Mutations in an antibody Fv modelled against the BAZ1A bromodomain

Target, the bromodomain of human BAZ1A (UniProt Q9NRL2): GGVHELSAFEQLVVELVRHDDSWPFLKLVSKIQVPDYYDIIKKPIALNIIREKVNKCEYKLASEFIDDIELMFSNCFEYNPRNTSEAKAGTRLQAFFHIQAQKL

Starting Fv, with heavy (H:) and light (L:) chains each numbered sequentially: VH: QVQLVESGGGVVQPGRSLRLSCAASGFTFSSYAMHWVRQAPGKGLEWVAVISYEGSDKYSVDSVKGRFTISRDNSKNTLFLQMNSLRAEDTAVYYCARKPYYSRGTYFDPWGQGTTVTVSS VL: QSVLTQPPSVSAAPGQKVTISCSGSSSNIGNEYVSWYQQLPGTAPKLLIYENNKRPSGIPDRFSGSKSGTSTTLGITGLQTGDEADYYCATWDDSLSGYVFGGGTKLTVL

Predicted complex (target, then binder):
């Protein structure tokens, strides 16, 4: 990553956060609200954490950034059945991400 | 049919203890987080506590912390609420409630019929 | 205590429509799924609406839910005398780290 890649990562994260279907992904799932989540999901990740990693320049390769975003969606599909609002939002946001990721 | 049946309520003096039980049937009990909710006479609903499906994570409302302990025995399909140092304000119908699996949001389906706890001198 | 504010009572005639409001804040309704419960006299609460606007199996479509901003509304059309009950909105509250219920609304069918 050069300066252009870091700016692109930030722009993409901002676009994801602004998307109407981002609501399940903005912050980590509350252990108090959903006590069993962390027994099932071993590598939790959310947009606020990814954005912080971009701000701290923790992504050295575009593939590392893409892997975190895809992990975020994979976690959603692993925890949530396909007919849930969370899984449907994940499907739509992932499709949006794939389009935006072509700009990397 | 999915059923939750509470028991163990009764009349006790302040400072005493009671243990409530909730017998579950008709579903895989060990796959679901479970809750207690109470309702004082003539009053609204108040959430009390939650326990994770494996039993290791427990949370409760501040007014009962240090006095009430939620627990479960998955081999017996039973949820428990140990209530110590009971106070008059703990007088209520106590319901157990199931949180549906695979949801970020919290909502309860089904509820038990409730068991009545009366704390009076 | 979280402030989920419901009117204490509402009334309407059989066959008519009623709405029950529930107001909260960004720490609860604004960022969390809302549910509604019906409690008939002398019975346990029953789930009526979940995930803001969805009905569980067995709940007729004359019951509806909606959410806008920090407020949610339960709508009931075609009122029946069997609808006389207390109705509660509920959601998770981040600032309290717990589940909160509204104070309840008593529906009278006149």
């Amino acid at each position: 990553g050069g300066v252009h890649e870091l700016s692109a990562f930030e722009q993409l994260v901002v676009e994801l956060v602004r998307h109407d279907d981002s609501w399940p992904f903005l912050k980590l799932v509350s252990k108090i609200q959903v006590p069993d989540y962390y027994d099932i999901i071993k590598k939790p990740i959310a947009l606020n954490i990814i954005r912080e990693k971009v701000n701290k320049c923790e992504y050295k390769l575009a593939s590392e950034f893409i892997d975190d975003i895809e992990l975020m969606f994979s976690n959603c599909f692993e925890y949530n059945p396909r007919n849930t609002s969370e899984a449907k939002a994940g499907t739509r946001l992932q499709a949006f991400f794939h389009i935006q990721a072509q700009k990397l | 049919q999915v059923q939750l049946v509470e028991s163990g309520g009764g009349v006790v003096q302040p400072g005493r203890s009671l243990r409530l039980s909730c017998a579950a049937s008709g579903f895989t009990f060990s796959s679901y987080a479970m809750h207690w909710v109470r309702q004082a006479p003539g009053k609204g609903l108040e959430w009390v506590a939650v326990i994770s499906y494996e039993g290791s994570d427990k949370y409760s409302v501040d007014s009962v912390k240090g006095r009430f302990t939620i627990s479960r025995d998955n081999s017996k399909n039973t949820l428990f609420l140990q209530m110590n140092s009971l106070r008059a304000e703990d007088t209520a119908v106590y319901y157990c409630a199931r949180k549906p699996y695979y949801s970020r949001g919290t909502y309860f389906d089904p509820w038990g019929q409730g068991t009545t706890v009366t704390v009076s001198s | 205590q979280s402030v989920l504010t419901q009117p204490p009572s509402v009334s309407a005639a059989p066959g008519q429509k009623v709405t029950i409001s529930c107001s909260g804040s960004s720490s609860n309704i604004g960022n969390e799924y809302v549910s509604w419960y019906q409690q008939l006299p002398g019975t346990a609460p029953k789930l009526l609406i979940y995930e803001n606007n969805k009905r569980p199996s067995g709940i007729p479509d004359r019951f509806s839910g909606s959410k806008s901003g920090t407020s949610t509304t339960l709508g009931i059309t075609g009122l029946q005398t069997g609808d006389e009950a207390d109705y509660y909105c509920a959601t998770w509250d981040d600032s309290l780290s717990g589940y909160v219920f509204g104070g309840g609304t008593k529906l009278t069918v006149l």

All structures and binding outcomes below were computed, and no experimental measurement stands behind them.

Step 1. Per the model, mutating K to Y at position H:99 moved binding upward relative to the starting design. The starting Fv could not be placed reliably on the target, whereas the mutant settled into a pose with H:Y99, in CDR-H3, hydrogen-bonded to the backbone of target Q33. That bond may have helped to seat the antibody against this target loop. The mutant became the incumbent.

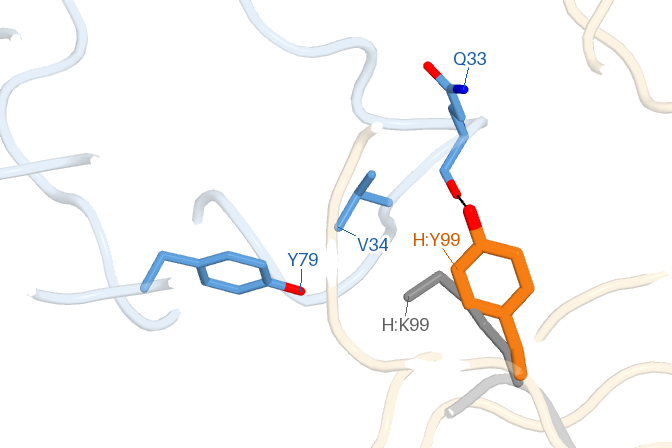
K to Y at position H:99 beside target Q33, V34 and Y79, with the old side chain in gray, the new one in orange and target residues in blue. Only one of the repeated predictions is pictured each time, with dashes for its possible hydrogen bonds; the text counts only contacts that most of the models share.

Step 2. The variant with Y to I at position H:99 and R to L at position H:104 was predicted to engage the target slightly more strongly than the incumbent did. H:I99 gave up the tyrosine's hydrogen bond and had no lasting target contact. Further along CDR-H3, H:L104 lay against target E86, as the arginine had, and added a hydrogen bond from its backbone to target Q33, perhaps offsetting that loss. Both mutations were carried forward.

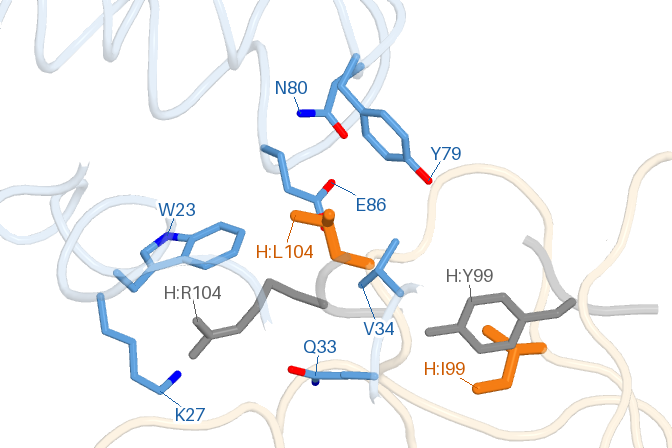
R to L at position H:104 and Y to I at position H:99, with target residues including Q33, V34 and E86.

Step 3. Introducing D to M at position H:57 and Y to K at position H:59 gave a large decline in predicted binding. In CDR-H2, H:D57 had formed a salt bridge with target K31, and H:Y59 had rested against target I32. The mutant had no reliable pose. Losing a charge pair and a hydrophobic contact together was a plausible cause, although their shares could not be separated. The incumbent stood.

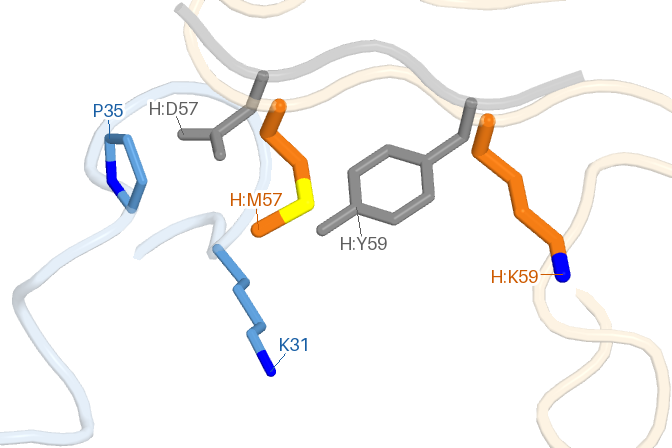
D to M at position H:57 and Y to K at position H:59 near target K31 and P35, with the old binder laid onto the new pose.

Step 4. Relative to the incumbent, L to R at position H:104 with D to E at position L:94 made the modelled interaction slightly stronger. The restored H:R104 hydrogen-bonded through its backbone to target E86, where the leucine's backbone had bonded to Q33. In CDR-L3, L:E94 formed a salt bridge with target K27, which the aspartate had only leaned against. Either change could have supplied the small gain, and both were kept.

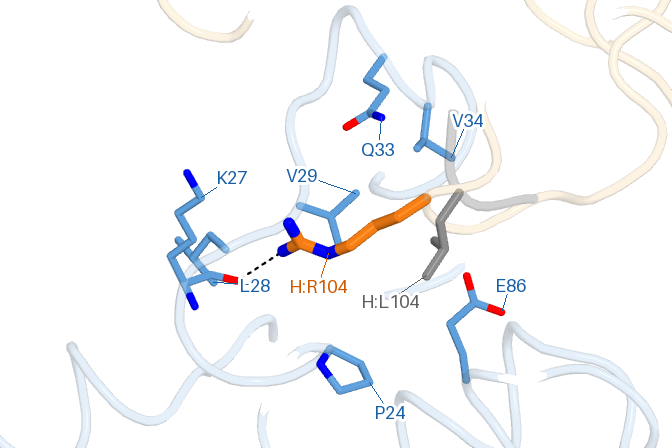
L to R at position H:104, with target residues including P24, K27, Q33 and E86.

Step 5. For predicted binding, E to R at position H:54 with E to D at position L:94 was beneficial. L:D94 retained the salt bridge to target K27, so either acid could reach that lysine. In CDR-H2, H:E54 had only grazed target D36, and H:R54 only grazed target D39. These contacts explained little, but removing a negative charge near two aspartates may have eased repulsion. The double mutant became the incumbent.

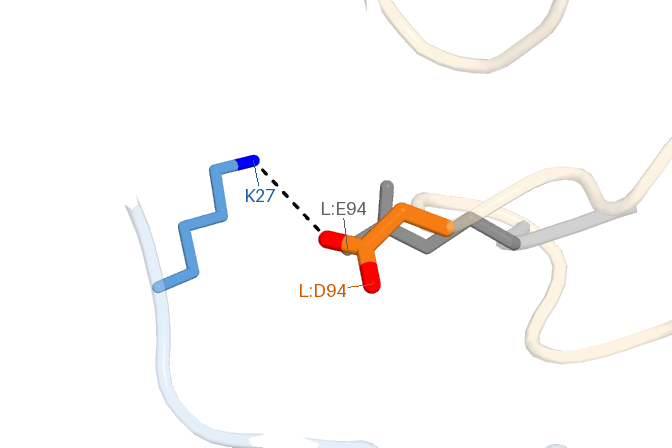
E to D at position L:94 beside target K27.

Step 6. The model's output for S to K at position H:56 with I to K at position H:99 was essentially unaltered binding. Neither old residue had held a steady contact. H:K56 and the neighbouring H:R54 both formed salt bridges with target D39, and H:K99 brushed target Q33. H:Y101 gained contact with target I40, while H:R104 lost contact with target P24. The new bridges may have been worth little, or been offset by the lysine at H:99. Neither mutation was kept.

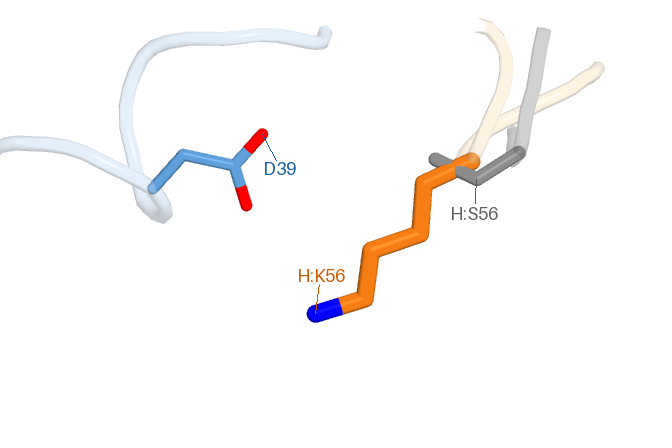
S to K at position H:56 beside target D39.

Step 7. Per the model, binding after S to D at position L:97 moved neither up nor down relative to the incumbent. The CDR-L3 serine had skimmed target I32, whereas L:D97 pressed against it and hydrogen-bonded to target S30. The heavy chain gained contacts with target I32, D36 and D39, but H:Y102 lost target P81. The cost of stripping water from polar groups may have cancelled the new bonds. The incumbent was retained.

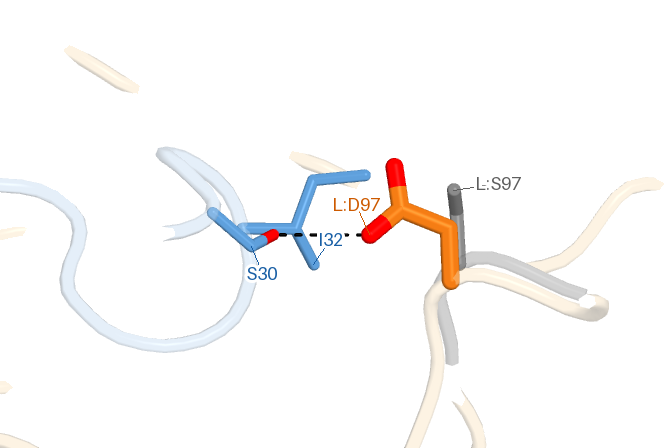
S to D at position L:97 beside target S30 and I32.

Step 8. The variant with R to E at position H:54 and I to Q at position H:99 was computed to engage the target far less strongly than the incumbent did. H:R54 had made only glancing contact with target D39 and H:I99 no steady contact, yet the mutant could not be docked with confidence. Earlier designs had held a pose with H:E54, which suggested that the polar glutamine, alone or combined with the acid, contributed to the loss. Both mutations were discarded.

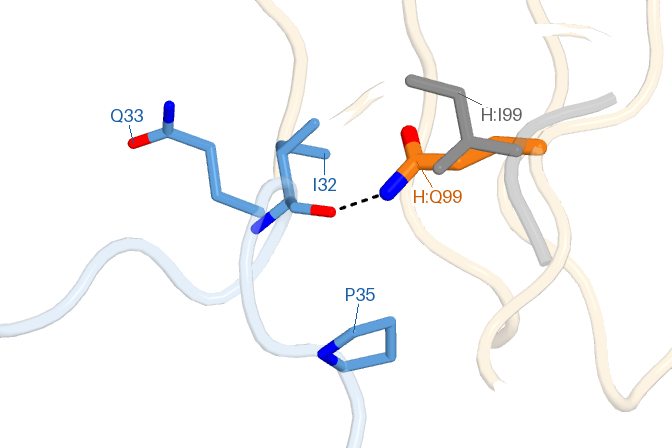
I to Q at position H:99 near target I32, Q33 and P35, with the old binder laid onto the new pose.

Step 9. Introducing Y to L at position H:101, G to A at position H:105 and S to D at position L:97 gave no appreciable shift in predicted binding. In CDR-H3, H:Y101 had rested on target D36, while the leucine only skirted target D36, Y79 and P81. H:A105, like the glycine, stayed marginal. L:D97 again met target I32, and contacts appeared elsewhere with target D36, Y37 and E86, but H:D57 no longer packed against target K31. Gains and losses apparently balanced, and the incumbent stood.

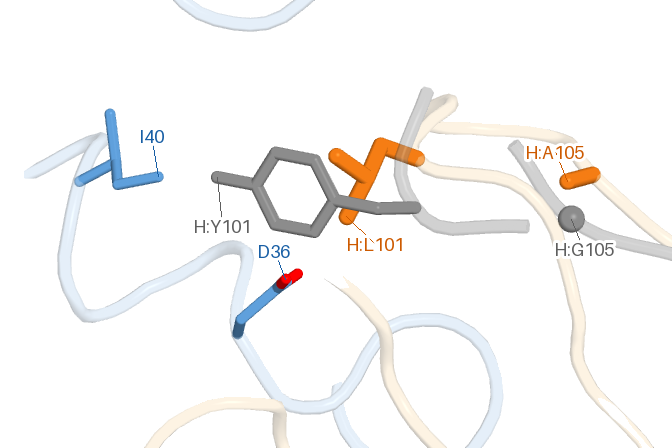
Y to L at position H:101 and G to A at position H:105, with target D36 and I40.

Step 10. Relative to the incumbent, R to S at position H:54 made the modelled interaction neither stronger nor weaker. The serine lost the arginine's faint contact with target D39, while H:Y53 came against D39 and H:W47 against target I32. A positive charge thus seemed dispensable here, consistent with step 5 having profited from removal of the glutamate. H:R54 remained in the incumbent.

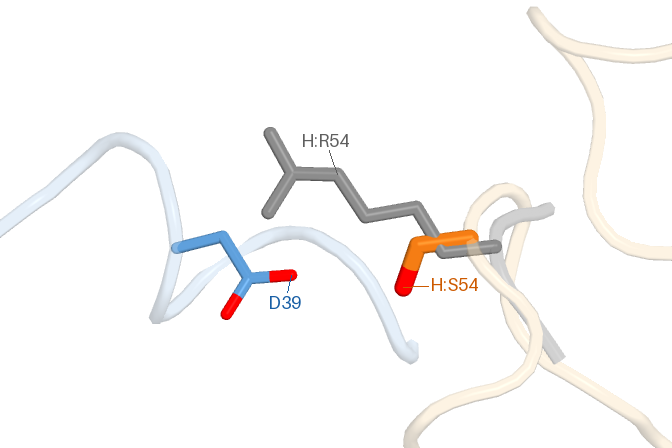
R to S at position H:54 beside target D39.

Step 11. For predicted binding, Y to K at position H:53 was beneficial. Like the tyrosine, this CDR-H2 lysine lay against target D36, and its backbone now hydrogen-bonded to that residue. Elsewhere, H:S103 met target E86, H:R104 bonded to the backbone of target K27, and L:D94 packed against K27. A backbone bond does not require lysine, so the gain may instead have reflected positive charge near target D36 and D39, or better seating overall. The mutant became the incumbent.

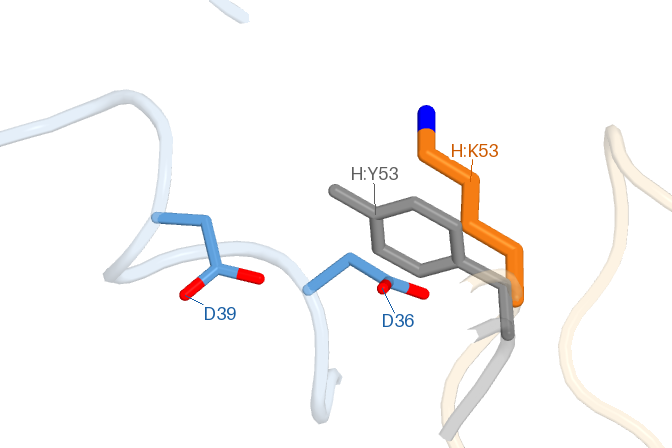
Y to K at position H:53 beside target D36 and D39.

Step 12. The model's output for K to Y at position H:53, R to E at position H:54 and Y to W at position L:33 was impaired binding. H:Y53 kept both the packing and the backbone bond with target D36, and H:E54 lost the arginine's light touch on it. In CDR-L1, L:W33 preserved contacts with target W23 and S85 and added E86. However, H:S103 lost its packing against target E86, as did L:D94 against target K27. A more negative CDR-H2 was a likely cause, and the tryptophan's own effect was unresolved. None of the mutations was kept.

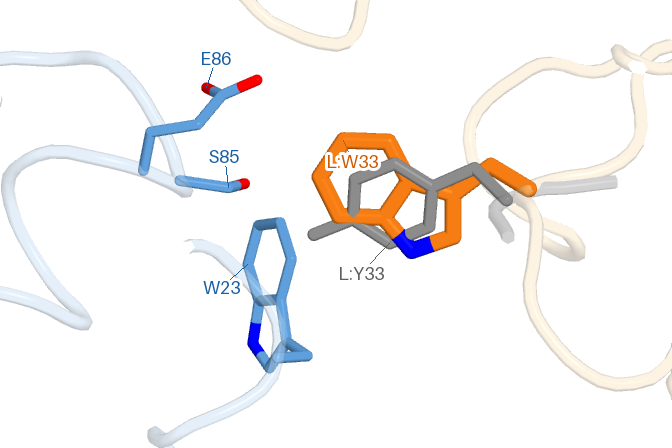
Y to W at position L:33 beside target W23, S85 and E86.

Step 13. Per the model, binding after K to Y at position H:53, R to E at position H:54 and S to K at position H:56 moved downward. H:Y53 preserved the contacts with target D36, while H:E54 had no steady partner. H:K56 formed a salt bridge with target D39, which the serine had merely brushed, but target K27 lost its hydrogen bond from H:R104 and its packing with L:D94. The new bridge apparently could not make up for the changes at H:53 and H:54. The incumbent stood.

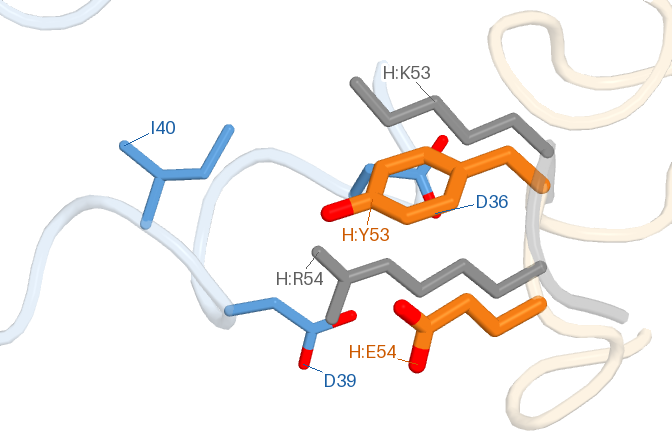
K to Y at position H:53 and R to E at position H:54, with target D36, D39 and I40.

Step 14. The variant with Y to S at position H:101 was predicted to engage the target about as strongly as the incumbent did. In this background neither residue held a steady target contact, suggesting that the ring contributed little. H:R104 exchanged its hydrogen bonds with target K27 and E86 for packing against E86. The mutation was not adopted.

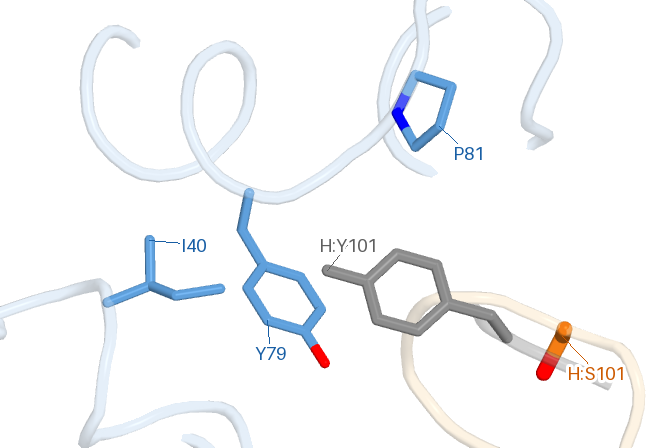
Y to S at position H:101, with target I40, Y79 and P81.

Step 15. Introducing K to Y at position H:53, R to E at position H:54 and S to R at position H:56 gave a decline in predicted binding. H:Y53 again held target D36, and H:R56 turned the serine's marginal contact with target D39 into a salt bridge. However, H:E54 sat close to that same aspartate, and H:S103 lost target E86. The adjacent like charges supported the inference that an acid suited this patch poorly. The incumbent was retained.

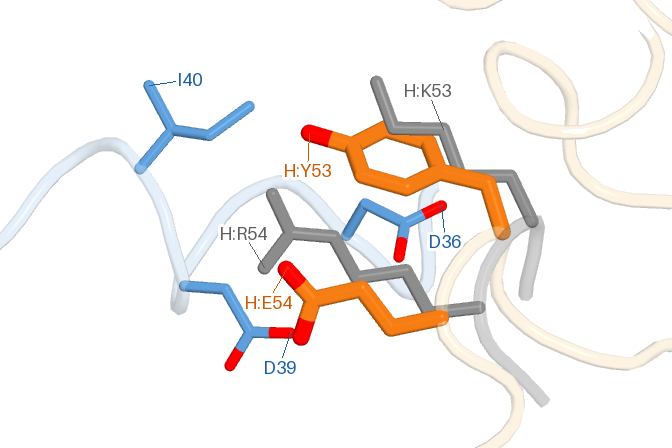
K to Y at position H:53 and R to E at position H:54 near target D36, D39 and I40.

The best design overall came from step 11: VH: QVQLVESGGGVVQPGRSLRLSCAASGFTFSSYAMHWVRQAPGKGLEWVAVISKRGSDKYSVDSVKGRFTISRDNSKNTLFLQMNSLRAEDTAVYYCARIPYYSRGTYFDPWGQGTTVTVSS VL: QSVLTQPPSVSAAPGQKVTISCSGSSSNIGNEYVSWYQQLPGTAPKLLIYENNKRPSGIPDRFSGSKSGTSTTLGITGLQTGDEADYYCATWDDSLSGYVFGGGTKLTVL

It differed from the start by H:K53, H:R54 and H:I99. Its predicted binding was far better, and its interface was modelled with moderate confidence.

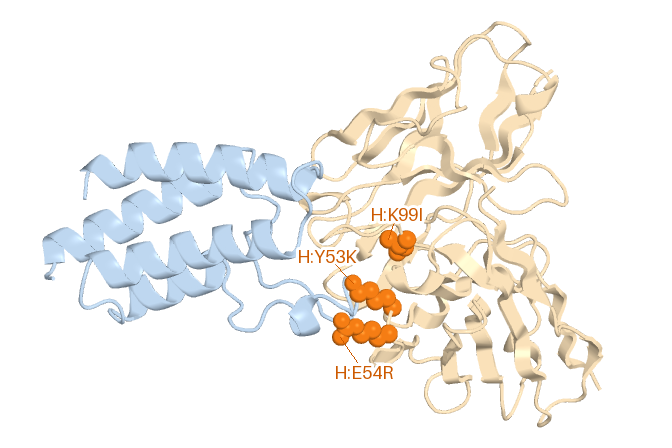
The final complex, with the target in pale blue, the binder in pale orange and side chains that differ from the start as orange spheres.

The predictions favored a binder that gripped the target loop from K27 to D36 with matched charges and aromatic packing. Acids at L:94 and H:57 paired with target K27 and K31, respectively. The rings of H:Y59 and L:W92 covered target S30 to Q33, the small H:A33 and H:S52 lay against target P35, and L:E32 and L:Y99 hydrogen-bonded to target Q33. Beside this loop, an aromatic at L:33 met target W23 and S85, the polar L:E51 and L:K54 bonded to S85, and H:S103 and H:R104 engaged target E86. Many of these positions were never varied, so their preferences rested on modelled contacts alone.

Near target D36 and D39, the predictions favored lysine at H:53 and a non-acidic residue at H:54, where arginine and serine served about equally. Isoleucine at H:99 suited the design without a steady target contact. The combinations to avoid were joint replacement of H:D57 and H:Y59, and H:E54 together with H:Q99 or H:Y53. Variants with extra salt bridges from H:56 or extra contacts from L:97 showed no predicted gain.